Designing an antibody against arsenate reductase

The target was arsenate reductase (glutaredoxin), with this sequence: MELEAVAKALKELGHPTRLSIYKSVVKAGYQGIAVGGLQEQLDIPGSTLSHHIASLASAGLISQRREGRTLYCVAEYQCLEGVIGFLQAECCADEKCQ

The starting antibody Fv, with its heavy chain (HC) and light chain (LC) each numbered sequentially, was: VH: EVQLEQSGAELMKPGASVKISCKATGYTLTYNSIEWIKQRPGHSLEWIGEINTYKGKAYYNEKVKGKVTFTADASSNTAYMQLSSLTSEDSAVYYCARFDLDEGYWGQGTTLTVSS VL: DIELTQSPATLSVTPGDSVSLSCRASQSIDDDLHWYQQKSHESPRLLIKYTSDRASGIPSRFSGSGSGTDFTLSINSVETEDFGVYFCQQLYSDHITFGGGTKLDIK

All structures and outcomes were computed predictions, and none was measured in a laboratory.

The first design made the replacement LC Asp94Leu, and the predicted interaction with the target suffered greatly. Asp94, in CDR-L3, had rested against target Pro45. With leucine there, the antibody could not be placed reliably on the target. A hydrophobic side chain might seem a natural partner for proline, but this spot may have had little tolerance for a bulkier, nonpolar one.

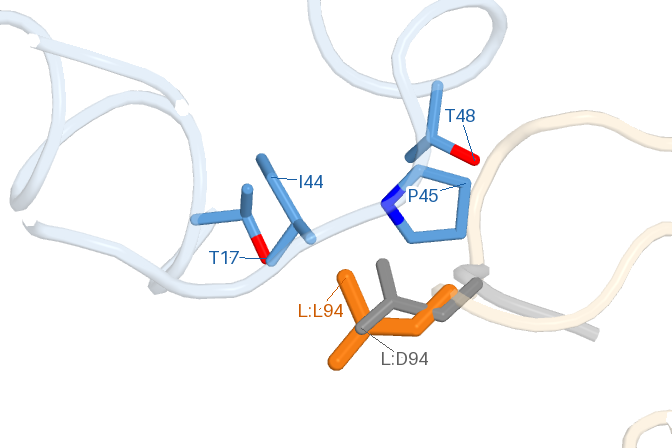
LC Asp94Leu is shown near target Ile44, Pro45 and Thr48, with the old side chain gray, the new one orange and target residues blue. The close-ups each come from a single predicted structure, whose polar contacts are dashed; the description keeps to bonds found in a majority of the models.

With LC Asp94Ser, the interface was predicted to bind worse, though the loss was smaller than with leucine. Serine kept the position polar but removed the charge and shortened the side chain beside target Pro45. The modelled complex was again uncertain, so no particular contact could be blamed.

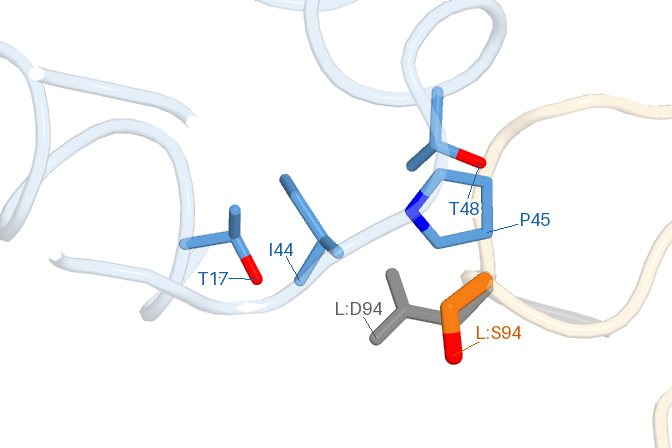
LC Asp94Ser is shown with target Thr17, Ile44, Pro45 and Thr48.

Carrying HC Lys55Gly, the antibody was predicted to be a weaker binder than the running best, still the starting design. Lys55, in CDR-H2, had formed a salt bridge with target Glu40. Glycine removed the side chain and also allowed the backbone more freedom. Either could have mattered, and no dependable binding arrangement emerged to separate them.

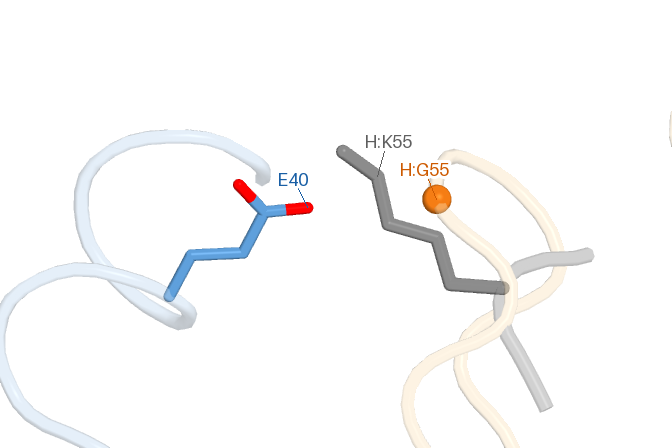
HC Lys55Gly is shown beside target Glu40.

When HC Leu101Tyr, LC Asp30Ser and LC Asp53Glu were introduced together, the predicted verdict for binding was improvement, and this design became the running best. In CDR-H3, Leu101 had made no lasting contact, whereas Tyr101 lay against target Ala54 and hydrogen-bonded through its backbone to target Ser50. In CDR-L1, Asp30 had touched target Lys11 and paired with target Arg18, but also sat near the like charge of target Glu12. Ser30 gave up both the salt bridge and the repulsion, only grazing Lys11 and Arg18.

LC position 53 stayed clear of the target with either side chain, and LC Tyr92 lost its backbone hydrogen bond to target His52. Added contact and relief of repulsion were both plausible reasons for the gain, but no single replacement could be credited.

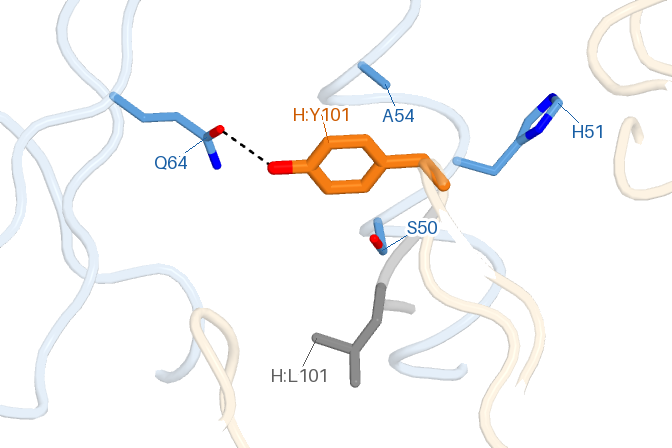
HC Leu101Tyr is shown with target Ser50, His51, Ala54 and Gln64, with the old binder laid onto the new pose.

LC Asp94Ser, tried on this new background, was predicted to leave complex formation essentially unaffected, and it was not kept. Asp94 now touched target Ile44 as well as Pro45, while serine reached only Pro45. The same replacement had been costly earlier, which suggested that the improved interface depended less on this aspartate.

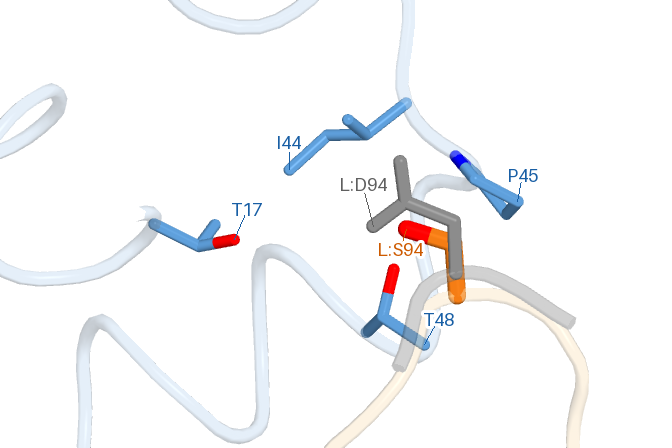
LC Asp94Ser is shown near target Ile44, Pro45 and Thr48.

The modelled interaction between the target and the LC Asp32Gln variant suffered severely. Asp32, in CDR-L1, had formed a salt bridge with target Arg18 while touching and hydrogen-bonding to target His51. The variant had no trustworthy placement on the target. Glutamine can make hydrogen bonds, but it is longer and neutral, so the site probably called for a compact, negatively charged group.

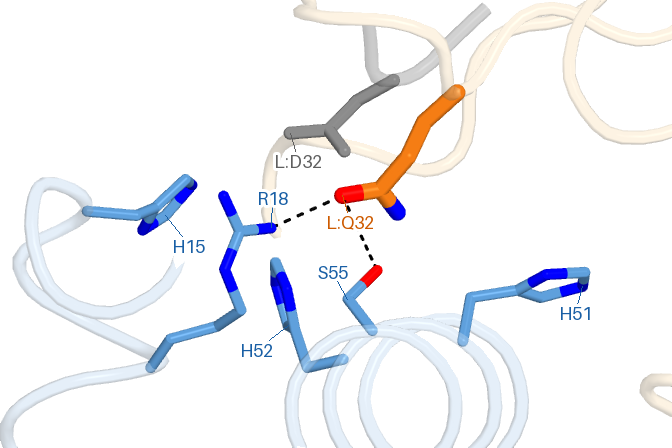
LC Asp32Gln is shown among target His15, Arg18, His51, His52 and Ser55.

For the variant combining HC Tyr59Glu, HC Phe99Tyr and LC Asp32Ser, the interface was predicted to bind far worse. Tyr59, in CDR-H2, had covered target Asp43, Ile44 and Pro45, hydrogen-bonding to Asp43 and to the Ile44 backbone. Glutamate removed that ring and would have brought a negative charge near Asp43. Phe99, which had leaned on target Ser47, gained a hydroxyl, and Ser32 lacked the charge to pair with target Arg18. The complex could not be modelled with confidence, and the loss could not be divided among the replacements.

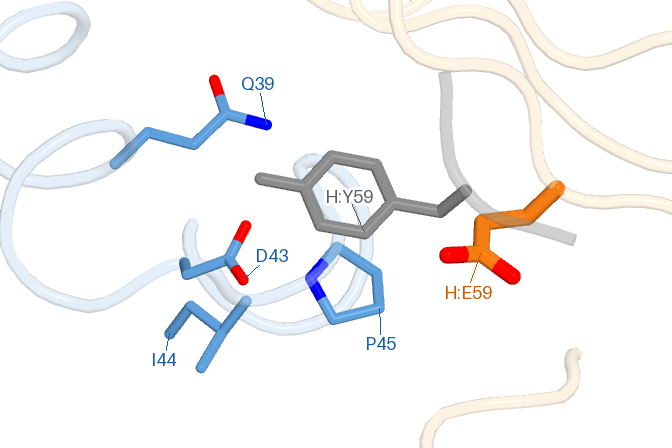
HC Tyr59Glu is shown with target Gln39, Asp43, Ile44 and Pro45.

With LC Leu91Met, the antibody was expected to be a stronger binder than the running best, and it took that place. Leucine and methionine, in CDR-L3, both lay against target Ser47, Thr48 and His51, so a change of partners did not explain the gain. Methionine is unbranched and flexible, and it may simply have fitted this helical surface more closely.

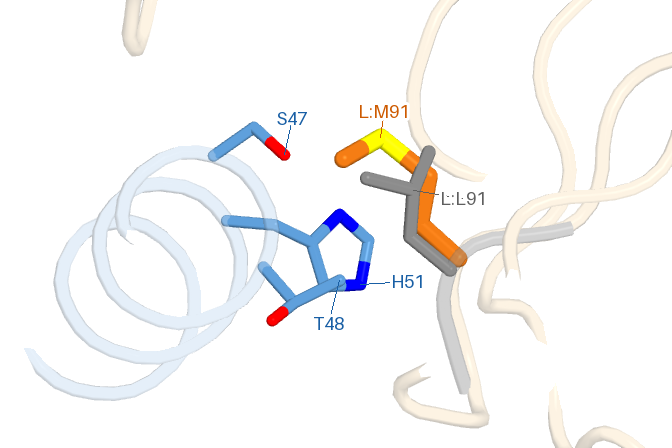
LC Leu91Met is shown against target Ser47, Thr48 and His51.

The next design combined HC Phe99Leu, LC Tyr50Gln and LC Tyr92Arg, and the computed verdict for binding was impairment. Leu99 only brushed target Ser47, where phenylalanine had rested. In CDR-L2, Tyr50 had lain against target His51 and hydrogen-bonded to its side chain and backbone, whereas Gln50 bonded to target Ser55 instead. LC His34 lost its hydrogen bond to His51 too. Arg92 preserved the contacts with target His15 and added a bond to the backbone of target Gly14, but put a positive charge near target Arg18.

Elsewhere, HC Asp100 gained a hydrogen bond to target Ser50, and HC Tyr101 reached His51. These gains seemed not to offset the lost aromatic contacts and the repulsion, although each replacement's share was unknown.

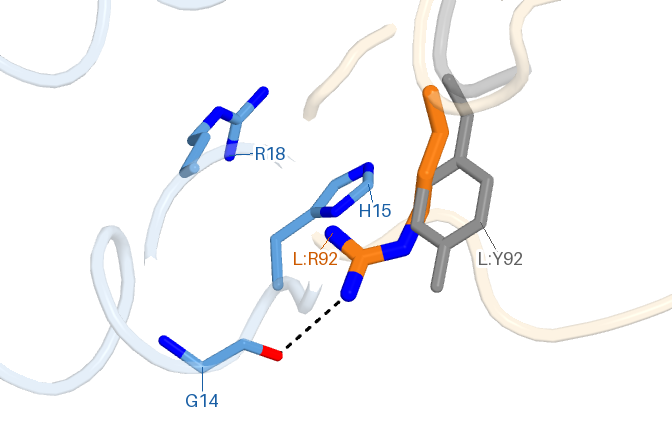
LC Tyr92Arg is shown with target Gly14, His15 and Arg18.

HC Asp102Gly was predicted to favor complex formation strongly, and the design became the running best. Neither aspartate nor glycine at this CDR-H3 position made a lasting contact with the target. However, nearby HC Phe99 gained a backbone hydrogen bond to target Ser50. The effect was therefore probably indirect: glycine permits backbone angles that other residues resist, and it may have let the loop settle against the target helix. Removing the charge might also have helped.

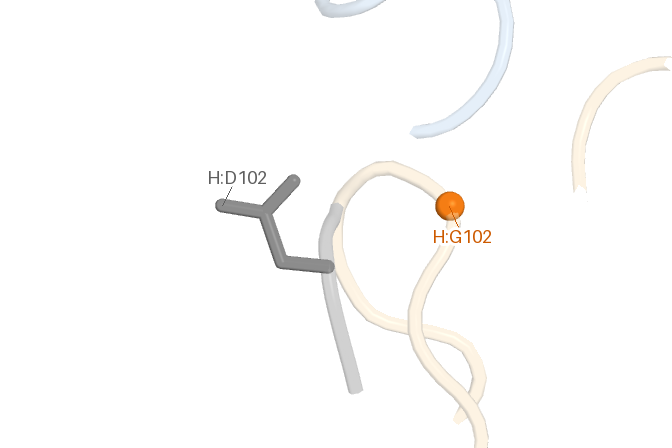
HC Asp102Gly is shown with the old binder laid onto the new pose and no target residue close enough to be drawn.

LC Asp94Ser was then made on this background, and the predicted interaction was largely unaffected. Serine again kept the contact with target Pro45 and gave up target Ile44. LC Met91 lost touch with target Thr48, while HC Leu29 gained contact with target Arg69 and Leu71, and HC Glu50 with target Gly46. These shifts apparently balanced, and Asp94 stayed.

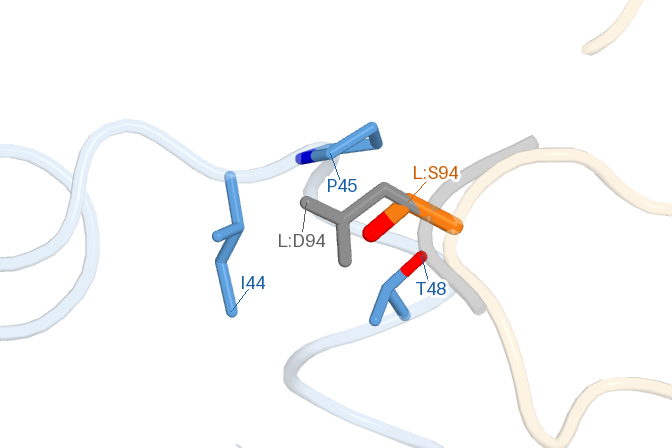
LC Asp94Ser is shown beside target Ile44, Pro45 and Thr48.

With HC Tyr54Arg, HC Lys55Tyr and LC Ala55Leu together, the interface was modelled to bind about the same, and none was carried forward. Tyr54, in CDR-H2, had had no steady partner. Arg54 hydrogen-bonded to the backbone of target Arg69, at the price of bringing like charges together. HC Tyr55 gave up the salt bridge to target Glu40, and LC position 55 remained out of contact. HC Glu35 and Phe99 no longer pressed against target Ser47, and Phe99 lost its bond to target Ser50. A new hydrogen bond thus came with no net gain.

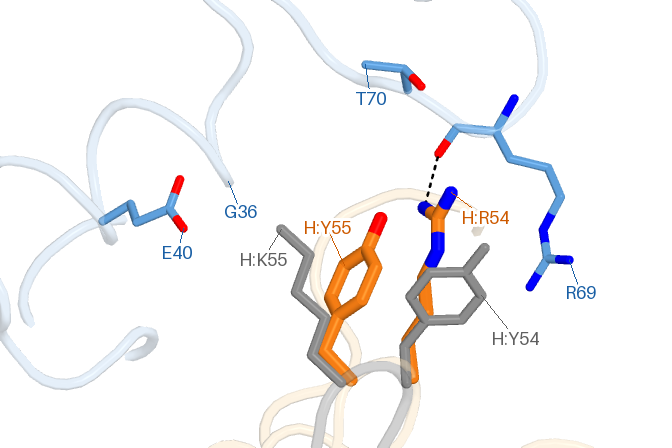
HC Tyr54Arg and HC Lys55Tyr are shown with target Gly36, Glu40, Arg69 and Thr70.

Carrying HC Lys55Tyr alone, the antibody was predicted to be much the same binder as the running best, which was retained. The salt bridge to target Glu40 disappeared, and tyrosine formed no lasting contact in its place, so the bridge appeared dispensable here. The earlier loss with glycine might have reflected a looser loop, or a starting interface less able to spare a contact.

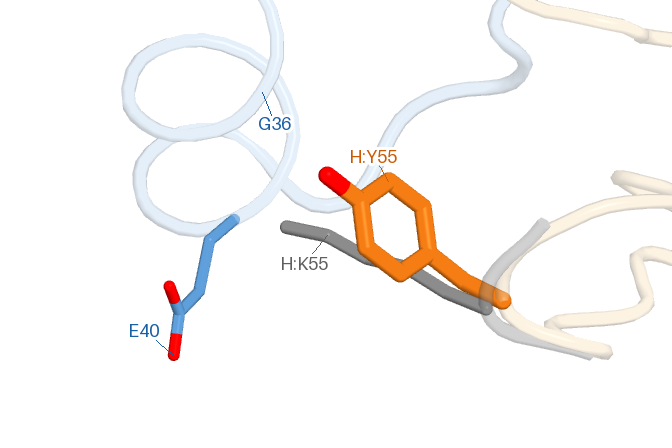
HC Lys55Tyr is shown near target Gly36 and Glu40.

When LC Asp31Glu was introduced, the expected verdict for binding was no appreciable change, and aspartate was kept. Both side chains, in CDR-L1, formed a salt bridge with target Lys11. The longer glutamate avoided the like charge of target Glu12, while HC Tyr31 lost its packing against target Gly46. Either acidic residue seemed to serve.

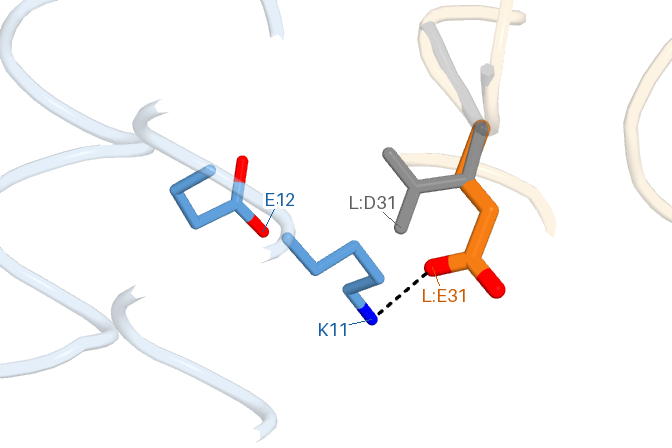
LC Asp31Glu is shown with target Lys11 and Glu12.

LC Asp94Tyr was predicted to disfavor complex formation strongly. Tyrosine kept the contacts with target Ile44 and Pro45 and also reached target Thr48. However, LC Met91 lost Thr48, HC Glu35 no longer pressed against target Ser47, and HC Phe99 lost its backbone bond to target Ser50. The ring probably crowded the site and disturbed its neighbors' fit. Together with the leucine and serine results, this pointed to a preference for a small polar side chain.

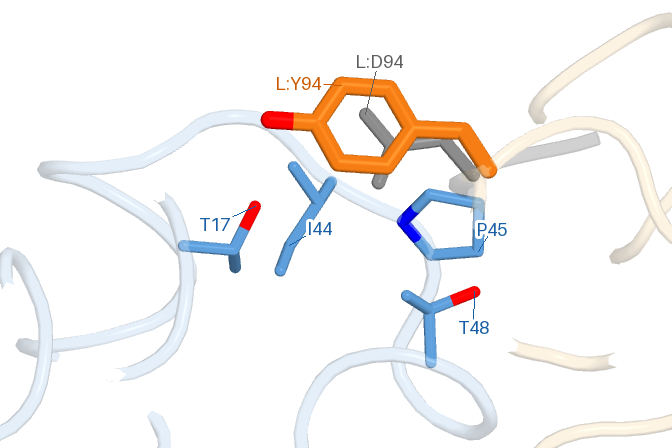
LC Asp94Tyr is shown with target Thr17, Ile44, Pro45 and Thr48.

For HC Tyr59Asn, the computed interaction with the target suffered greatly. Tyrosine had spanned target Asp43, Ile44 and Pro45 and hydrogen-bonded to Asp43 and the Ile44 backbone, but asparagine only skimmed Pro45. LC Asp94 also lost Ile44, HC Tyr31 lost its packing against target Gly46, and HC Leu29 shifted from target Arg66 to Leu71. Polarity alone seemed insufficient without the ring's reach and surface, in keeping with the loss in the design containing Glu59.

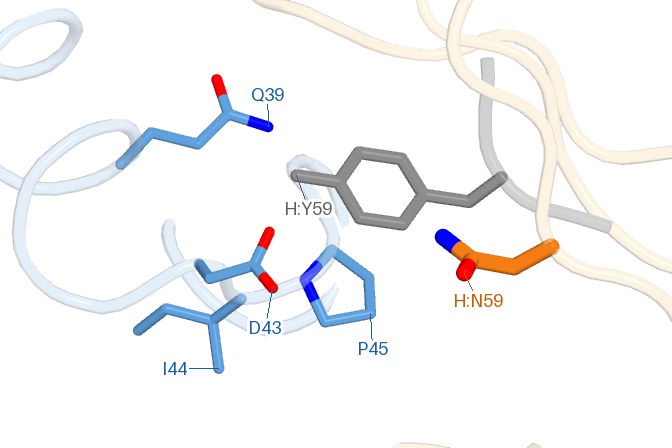
HC Tyr59Asn is shown with target Gln39, Asp43, Ile44 and Pro45.

For the HC Leu29Ile variant, the interface was predicted to bind no differently, and leucine stayed. Leu29, in CDR-H1, had rested on target Arg66, whereas isoleucine only lightly touched Arg66 and target Leu71. HC Glu35 and Phe99 eased away from target Ser47, and Phe99 lost its bond to target Ser50. Since that bond could vanish without a clear penalty, it was unlikely to be the whole explanation for the benefit of Gly102.

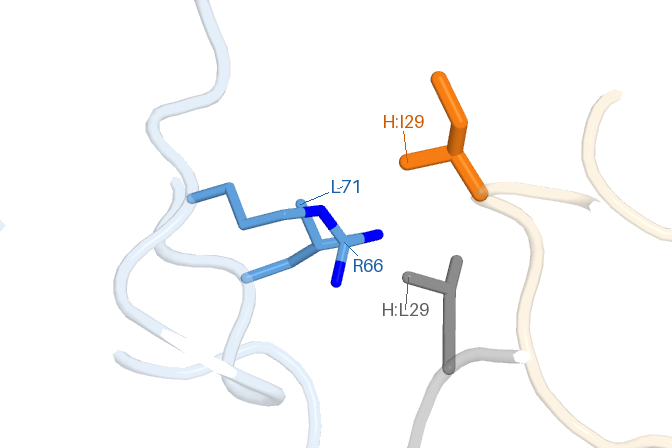
HC Leu29Ile is shown with target Arg66 and Leu71, with the old binder laid onto the new pose.

The best design overall carried HC Leu101Tyr, HC Asp102Gly, LC Asp30Ser, LC Asp53Glu and LC Leu91Met. Its interface was modelled with confidence, and it was predicted to bind far better than the starting antibody.

Its sequence was: VH: EVQLEQSGAELMKPGASVKISCKATGYTLTYNSIEWIKQRPGHSLEWIGEINTYKGKAYYNEKVKGKVTFTADASSNTAYMQLSSLTSEDSAVYYCARFDYGEGYWGQGTTLTVSS VL: DIELTQSPATLSVTPGDSVSLSCRASQSISDDLHWYQQKSHESPRLLIKYTSERASGIPSRFSGSGSGTDFTLSINSVETEDFGVYFCQQMYSDHITFGGGTKLDIK

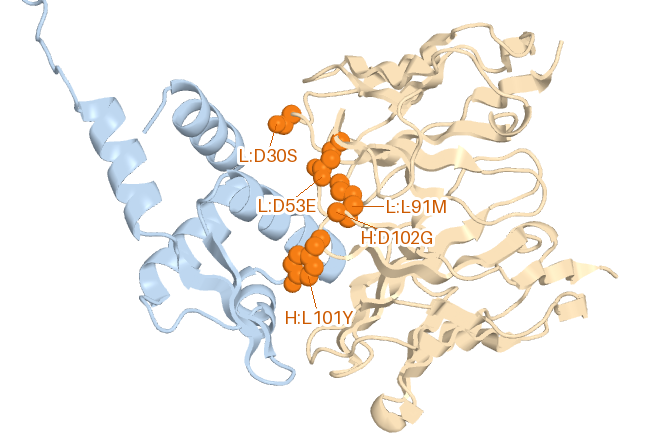
The whole final complex is shown with the target pale blue, the binder pale orange and the side chains that differ from the start as orange spheres.

Taken together, the predictions favored tyrosine at HC 59, covering and hydrogen-bonding to the target loop from Asp43 to Pro45, and aspartate at LC 32, between target Arg18 and His51. Along the target helix bearing Ser47, Ser50 and His51, they favored flexible methionine at LC 91 and a CDR-H3 with glycine at HC 102. The aromatic HC Phe99, HC Tyr101, LC Tyr50 and LC Tyr92 also lined the interface, though they were changed only in combinations, as were LC positions 30 and 53. HC Glu35 and Glu50 hydrogen-bonded to target Ser47, and HC Lys57 paired with target Asp43, but these were never varied.

The predictions allowed either acidic residue at LC 31, leucine or isoleucine at HC 29, and lysine or tyrosine at HC 55. LC 94 suited a small polar residue, with aspartate the safest across backgrounds. They argued against leucine or tyrosine at LC 94, losing the ring at HC 59, losing the charge at LC 32 and, in the starting antibody at least, glycine at HC 55.